Scientist: A phenylalanine sits in a loop of the bacterial sulfurtransferase TusA, just before a cysteine and a proline. That loop and the nearby helices form the target site for an antibody Fv.

The target sequence is: MKIDQTIDIEKEHRSMKIDQTIDCIGVFCPMPIIKTKLALDVMKSGEVLEILADDAGFEKDLPAWCSSSGEKFIEIKKEGSTIKGYVMKK

The starting design is: VH: EVQLVQSGAEVKKPGESLKISCKGSGYSFARYAIGWVRQMPGKGLEWMGIISPDFGLTRYSPSFQGQVTISADKSISTAYLQWSSLKASDTAMYYCARIGVEEELFDVIDYWGQGTLVTVSS VL: QSVLTQPPSVSGAPGQRVTISCTGSSSNIGAGEDVHWYQQLPGTAPKLLIYGNNKRASGVPDRFSGSKSGTSASLAITGLQSEDEADYYCQSDDKSVGWTVFGGGTKLTVL

Co-folded model of the target and the binder:
């Protein structure tokens, strides 16, 4: 692999495989994080979860929770009012 | 069975502090969020805020931000609502409420405490 | 004022049908947010009655039903009984205020 160093070198994140997507639009703190954990609990190691949210707090809460829980935070992308979170199940 | 048991009624004077409690039993307490709801005498239900004991996350509605503190102690399955300085306008019934995490009941209040009447009079 | 508007009171005779409206806006019900209903019997805590617009909570008889259309929701109660006399609240998340809101409540009187 050209290695990425996970670097944001070329925005090739568009090719990332998404294994599950959950919808947290209209759902406010702390519920998007709770739903994220519930989804990850039934996923296999190495799978990627996409979370769709529009609660502004989610952008800060997701990486913080991943840091404390040991799940691998990948990134946050914003598209309009939608915040897309990406987490890999460990 | 799932129960939310709140602390007893309080009669206080303006300026006094107060901390009321909501103890959950019959379920995995820390897994569920707990909301607080105010009902002023003769009035409707007002959402105050919410806490996740597992994640330490809280959110207040703007009318209550800075007016109360919501906290939890998951080691004793208890959530709290606290005032540092009560006002007469804080006279109300206060309910704790459990927020469901099951599929159909996700983000739905599925159980309520019995309420704690707080009377603040000068 | 309440983001979700309910009539302050409704009444009906035993055996009749009543409806309780919950009028919202494009920032809540009109944005596709679910509506939940709670029953508060006199002197008691609220309890979940209807969730997800039209699903009955455990133990709720099928004479209670919910619906949603456009920016409004409705609770219908058929076969009214004296024990239905209570306050009823709708609830929905609202994107413009950024948290959940309750309707102002409706007192149902059974004549």
């Amino acid at each position: 692999m050209k290695i990425d160093q996970t670097i944001d070198i070329e925005k090739e994140h568009r090719s990332m495989k998404i294994d599950q997507t959950i919808d947290c639009i209209g759902v406010f703190c702390p519920m998007p994080i709770i739903k994220t954990k519930l989804a990850l609990d039934v996923m296999k190691s190495g799978e990627v979860l996409e979370i769709l949210a529009d609660d502004a707090g989610f952008e800060k809460d997701l990486p913080a929770w991943c840091s404390s829980s040991g799940e691998k935070f990948i990134e946050i992308k914003k598209e309009g009012s939608t915040i897309k979170g990406y987490v890999m199940k460990k | 069975e799932v129960q939310l048991v709140q602390s007893g009624a309080e009669v206080k004077k303006p300026g006094e502090s107060l901390k009321i409690s909501c103890k959950g039993s019959g379920y995995s307490f820390a897994r569920y969020a707990i909301g607080w709801v105010r009902q002023m005498p003769g009035k409707g239900l007002e959402w105050m805020g919410i806490i996740s004991p597992d994640f330490g996350l809280t959110r207040y509605s703007p009318s209550f931000q800075g007016q109360v503190t919501i906290s939890a102690d998951k080691s004793i399955s208890t959530a709290y609502l606290q005032w540092s300085s009560l006002k007469a306008s804080d006279t109300a019934m206060y309910y704790c409420a459990r927020i469901g995490v099951e599929e159909e009941l996700f983000d739905v209040i599925d159980y309520w405490g019995q309420g704690t009447l707080v009377t603040v009079s000068s | 004022q309440s983001v979700l508007t309910q009539p302050p009171s409704v009444s009906g005779a035993p055996g009749q049908r009543v409806t309780i409206s919950c009028t919202g806006s494009s920032s809540n019900i009109g944005a596709g947010e679910d509506v939940h209903w709670y029953q508060q019997l006199p002197g008691t805590a609220p309890k979940l009655l209807i969730y997800g617009n039209n699903k009955r909570a455990s133990g709720v008889p099928d004479r209670f039903s919910g619906s949603k259309s456009g920016t409004s929701a409705s609770l219908a109660i058929t076969g009214l009984q004296s024990e239905d006399e209570a306050d009823y609240y709708c609830q929905s998340d609202d994107k413009s205020v950024g948290w959940t809101v309750f309707g102002g409540g409706t007192k149902l009187t059974v004549l």

HC and LC denote the antibody's heavy and light chains, numbered sequentially along each rather than by an antibody scheme.

Colleague: All structures and outcomes here are model predictions, untested by experiment. Each design is made from and compared with the best one so far, the parent.

Scientist: What is your verdict on LC E33L with LC K95S: a help, a hindrance, or neither?

Colleague: Neither, really, in the predictions, so the parent stays. LC Glu33 only grazes target Gly26, and leucine rests against it more fully. Meanwhile, serine gives up the salt bridge from LC Lys95 to target Asp54 and just brushes target Phe28. The edits may offset each other, or both may matter little.

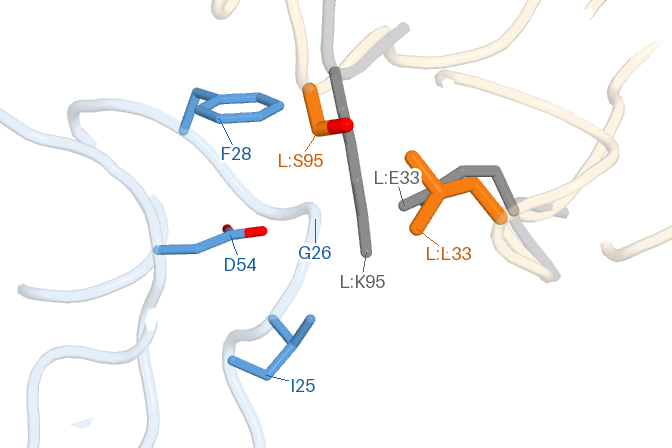
LC E33L and LC K95S near target Gly26, Phe28 and Asp54, with old side chains gray, new ones orange and target residues blue. Each close-up shows one of several predicted models, with close polar atoms joined by dashes; the text follows the consensus of the predictions, so the two can differ.

Scientist: Gain, loss or no change from HC I99V?

Colleague: No real change is predicted, and the parent keeps isoleucine. Both side chains lie against target Met31 from CDR-H3, so isoleucine's extra carbon seems dispensable.

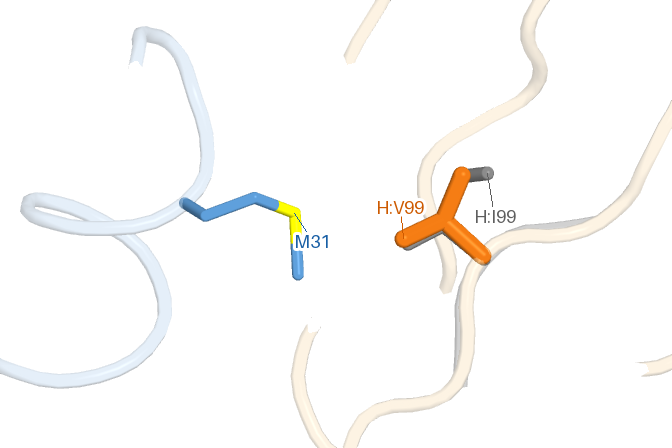
HC I99V beside target Met31.

Scientist: Does HC A33P make the antibody stick better?

Colleague: No, predicted binding stays roughly where it is. In CDR-H1, alanine skims target Pro30, Met31 and Ile34. Proline sits more snugly against Pro30 and Ile34, and HC Asp107 now meets Met31. The added contact brings no clear benefit, so alanine stays.

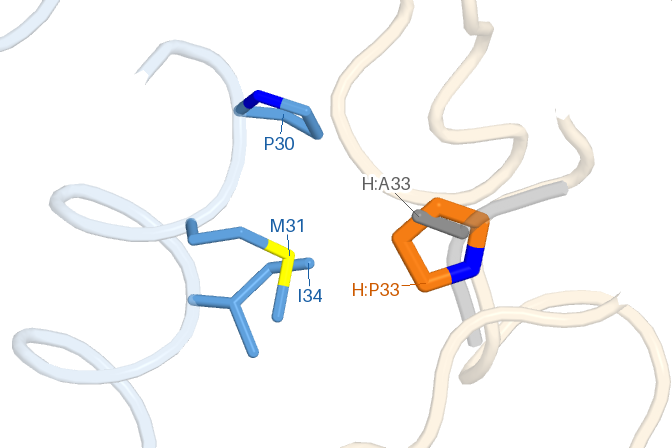
HC A33P with target Pro30, Met31 and Ile34.

Scientist: Is LC D93W a help, a hindrance, or neither?

Colleague: A large hindrance in the model. Aspartate in CDR-L3 lies against target Phe28, and tryptophan reaches target Gly26 as well. But HC Leu57 loses target Asp61, and LC Glu33 ends up near the like charge of target Asp54. The bulky ring may be pushing the interface out of register.

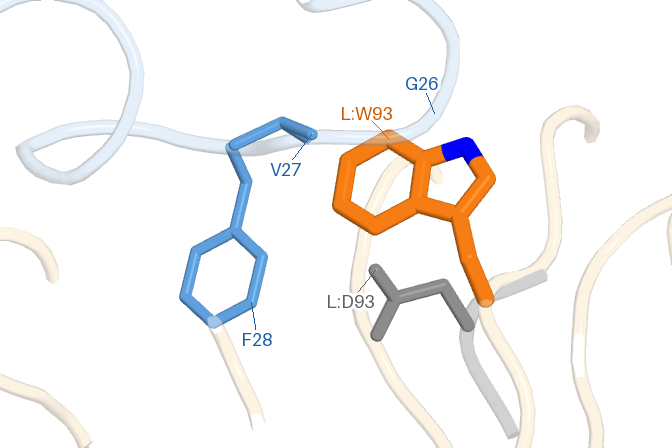
LC D93W with target Gly26, Val27 and Phe28.

Scientist: Gain, loss or no change from HC G100M together with HC F106M?

Colleague: A predicted loss. In CDR-H3, HC Met106 keeps the phenylalanine's contacts with target Met31 and Lys35 and adds Val27. HC Met100 finds no steady partner, whereas glycine lightly touches Met31. Despite new contacts elsewhere, HC Val101 leaves target Ile34 and LC Lys95 loses its salt bridge. Replacing glycine may strain the loop, but neither edit can be blamed alone.

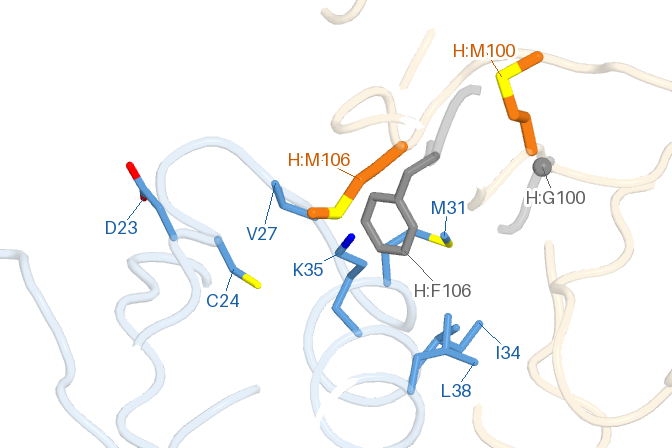
HC G100M and HC F106M near target Val27, Met31, Ile34 and Lys35.

Scientist: Does pairing HC A33W with LC G98Y improve binding?

Colleague: No, it makes predicted binding far worse. In the parent, HC Ala33 skims target Pro30, Met31 and Ile34, and LC Gly98 grazes target Phe28. With both enlarged, the model cannot place the antibody reliably, so there are no new contacts to interpret. Crowding at either position is plausible.

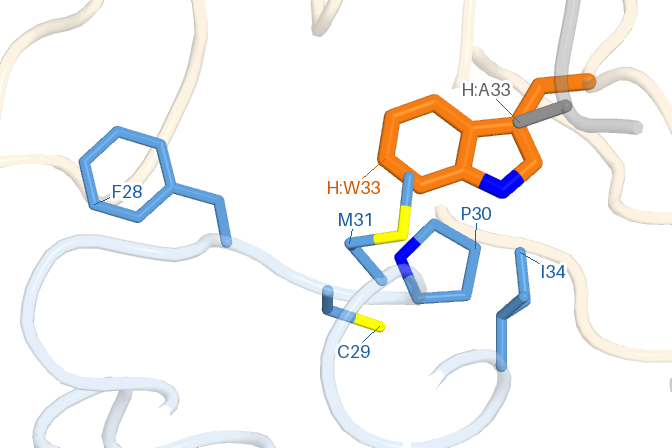
HC A33W with target Pro30, Met31 and Ile34.

Scientist: Your verdict on HC I50E: help, hindrance, or neither?

Colleague: A severe hindrance, as computed. HC Ile50 in CDR-H2 rests on target Pro30, and with glutamate no dependable binding arrangement emerges. Burying a charge against proline's nonpolar ring is probably costly.

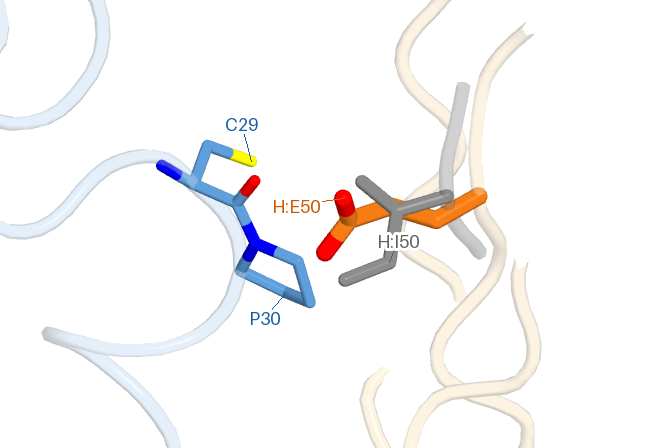
HC I50E beside target Cys29 and Pro30.

Scientist: Gain, loss or no change from LC G98Y alone?

Colleague: Essentially no change in the predictions, so glycine stays. Tyrosine lies against target Phe28, which glycine hardly reaches, and LC Glu33 settles against target Gly26. Since tyrosine is tolerated alone, HC A33W is the likely cause of trouble in the earlier pair.

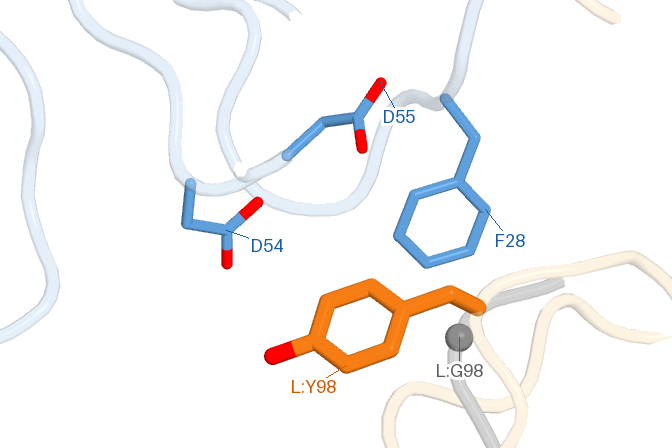
LC G98Y with target Phe28, Asp54 and Asp55.

Scientist: Do HC V101H and LC D93M together make it stick better?

Colleague: No, they make modelled binding worse. Histidine keeps valine's contact with target Ile34 and adds Leu38, while methionine meets target Phe28 as aspartate does. HC Ala33 also gains contact with target Pro30. These contacts do not explain the decline or show which edit causes it.

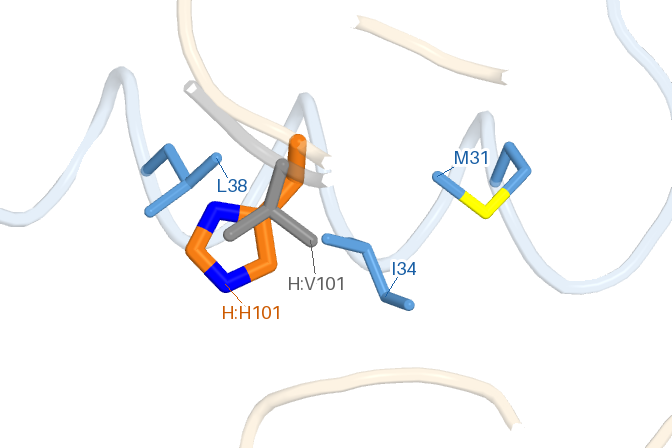
HC V101H with target Met31, Ile34 and Leu38.

Scientist: Would you call HC I50L a help, a hindrance, or neither?

Colleague: A major hindrance, the model says. Leucine still touches target Pro30, and HC Arg59 gains a hydrogen bond to the backbone of target Cys29, but HC Leu57 loses target Ile33 and Asp61. With leucine and glutamate both faring badly, being nonpolar is apparently not enough. Isoleucine's branch near the backbone may set how CDR-H2 sits.

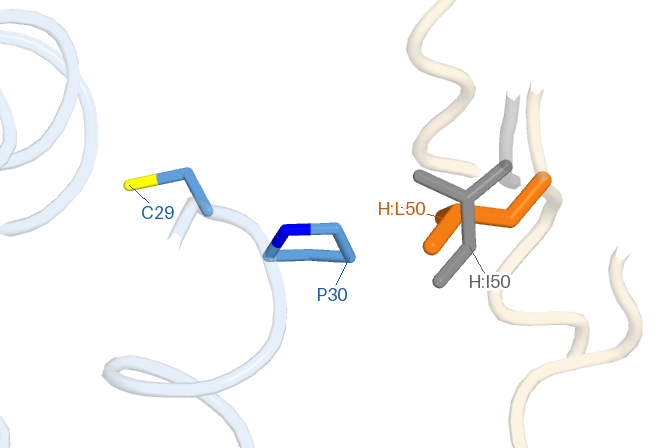
HC I50L beside target Cys29 and Pro30.

Scientist: Gain, loss or no change from LC D93N?

Colleague: A predicted gain, and this design becomes the parent. Asparagine keeps the contact with target Phe28 and adds a hydrogen bond to the backbone of target Gly26. It is about the size of aspartate, but its amide can donate to a backbone carbonyl, which a charged carboxylate cannot. A compact donor seems to suit this spot, which also fits the poorer tryptophan and methionine designs.

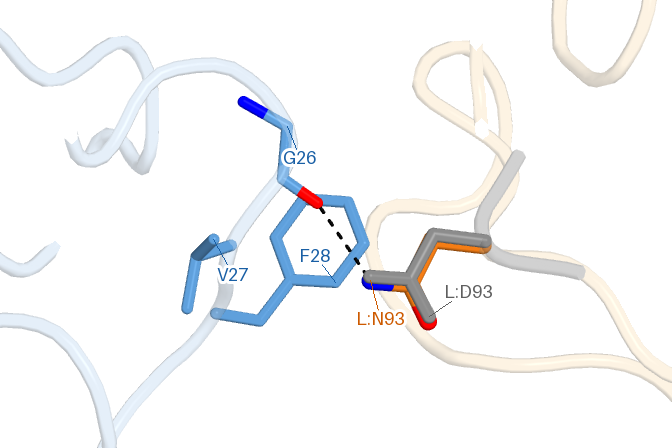
LC D93N with target Gly26, Val27 and Phe28.

Scientist: Does LC E33D strengthen binding?

Colleague: No, expected binding stays about level, and the parent is retained. In this parent, the CDR-L1 glutamate rests against target Gly26, and the shorter aspartate scarcely reaches it. That contact seems to contribute little.

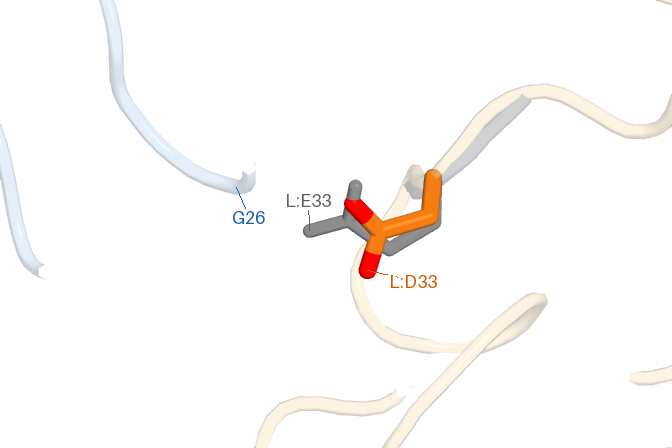
LC E33D beside target Gly26.

Scientist: Help, hindrance, or neither for LC W99T?

Colleague: A help in the predictions, so it joins LC D93N in the parent. Tryptophan and threonine both only brush target Phe28 from CDR-L3, so the contacts leave the improvement unexplained.

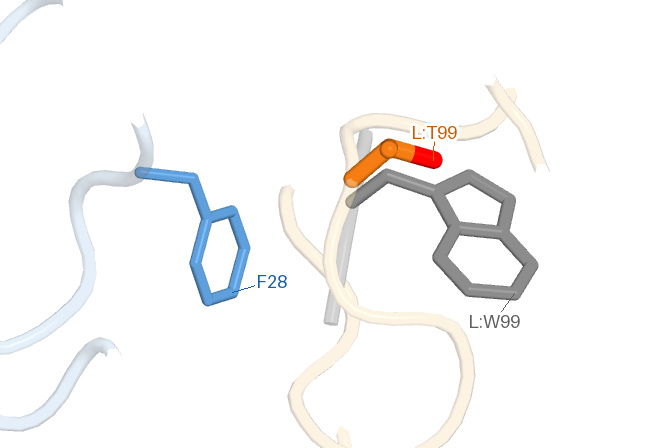
LC W99T beside target Phe28.

Scientist: Gain, loss or no change from HC S52D with LC E33L?

Colleague: A computed gain, and both edits carry forward. HC Asp52 keeps serine's contact with target Pro30, adds Ile34 and forms a salt bridge with Lys37. Nearby HC Asp54 pairs with that lysine too, while HC Phe55 trades target Ile33, Ile34 and Lys37 for Ala64 and Ser68. LC Leu33 lies against target Gly26, as glutamate does. The new charge pairing is a plausible explanation, but neither edit appears alone, so the credit belongs to the pair.

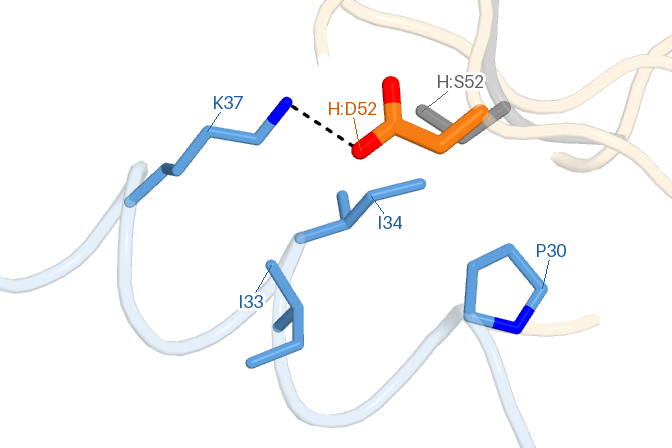
HC S52D with target Pro30, Ile33, Ile34 and Lys37.

Scientist: Does HC A33R make the antibody hold on better?

Colleague: No, predicted binding is much worse. Arginine presses against target Pro30, Met31 and Ile34, which alanine only skims. HC Asp52 loses Ile34, HC Asp54 loses its salt bridge to target Lys37, and HC Val101 shifts from target Leu38 to Ile34. Taken with the proline and tryptophan designs, this suggests there is room only for a small residue.

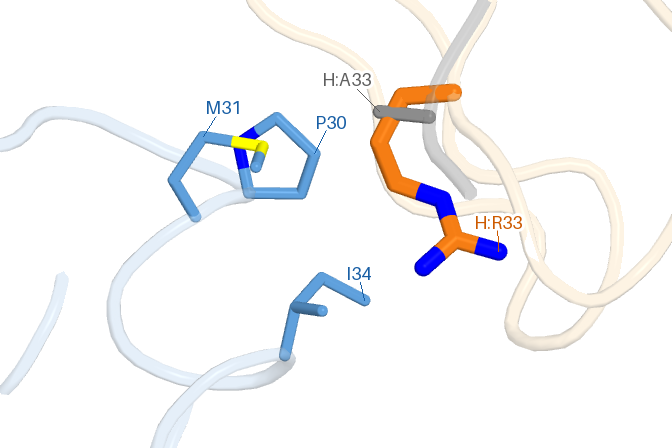
HC A33R with target Pro30, Met31 and Ile34.

Scientist: What about LC G98T: a help, a hindrance, or neither?

Colleague: Neither, as modelled, so the parent stands. Threonine makes fuller contact with target Phe28 than glycine does, and LC Lys95 meets that ring too. As with tyrosine, covering more of it from here brings no evident reward.

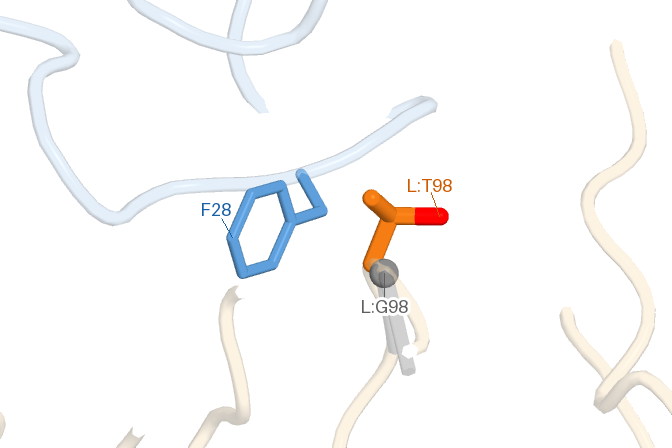
LC G98T beside target Phe28.

Scientist: Gain, loss or no change from LC K95I?

Colleague: No appreciable change is predicted, and lysine stays. Isoleucine drops the salt bridge to target Asp54 and only grazes target Phe28. This echoes the design with serine here, and suggests the bridge is worth little, perhaps because water competes for both charges.

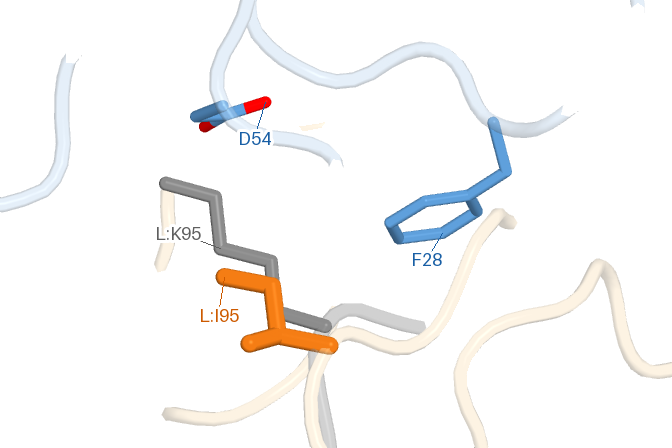
LC K95I with target Phe28 and Asp54.

Scientist: Which design comes out best overall?

Colleague: The one carrying HC S52D with LC E33L, D93N and W99T. Its predicted binding is far better than that of the start, and its interface is modelled with confidence.

Its sequence is: VH: EVQLVQSGAEVKKPGESLKISCKGSGYSFARYAIGWVRQMPGKGLEWMGIIDPDFGLTRYSPSFQGQVTISADKSISTAYLQWSSLKASDTAMYYCARIGVEEELFDVIDYWGQGTLVTVSS VL: QSVLTQPPSVSGAPGQRVTISCTGSSSNIGAGLDVHWYQQLPGTAPKLLIYGNNKRASGVPDRFSGSKSGTSASLAITGLQSEDEADYYCQSNDKSVGTTVFGGGTKLTVL

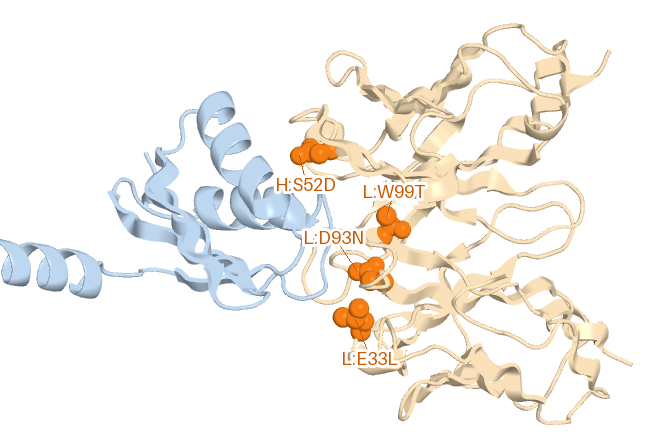
The whole final complex, with the target pale blue, the antibody pale orange and side chains that differ from the start as orange spheres.

Scientist: So what does this target want from a binder?

Colleague: The predictions favor a close fit around target Pro30 and Met31. That means isoleucine at HC 50, a small residue at HC 33, and isoleucine or valine at HC 99, with HC Phe106 also covering Met31. Along the target's Gly26 to Phe28 stretch, they favor a compact hydrogen bond donor, asparagine, at LC 93, and threonine over tryptophan at LC 99. They also favor aspartates at HC 52 and 54 facing target Lys37, an arrangement seen together with leucine at LC 33.

Around that core, the best design sets HC Phe55 against target Trp65, and pairs HC Arg31 and Arg59 with target Asp41 and Asp55, respectively, though no edit probes those positions. LC 95 and 98 tolerate change without reward. The predictions argue against bulk at HC 33 or LC 93, against a charge or even altered branching at HC 50, and against assuming that more contact means tighter binding.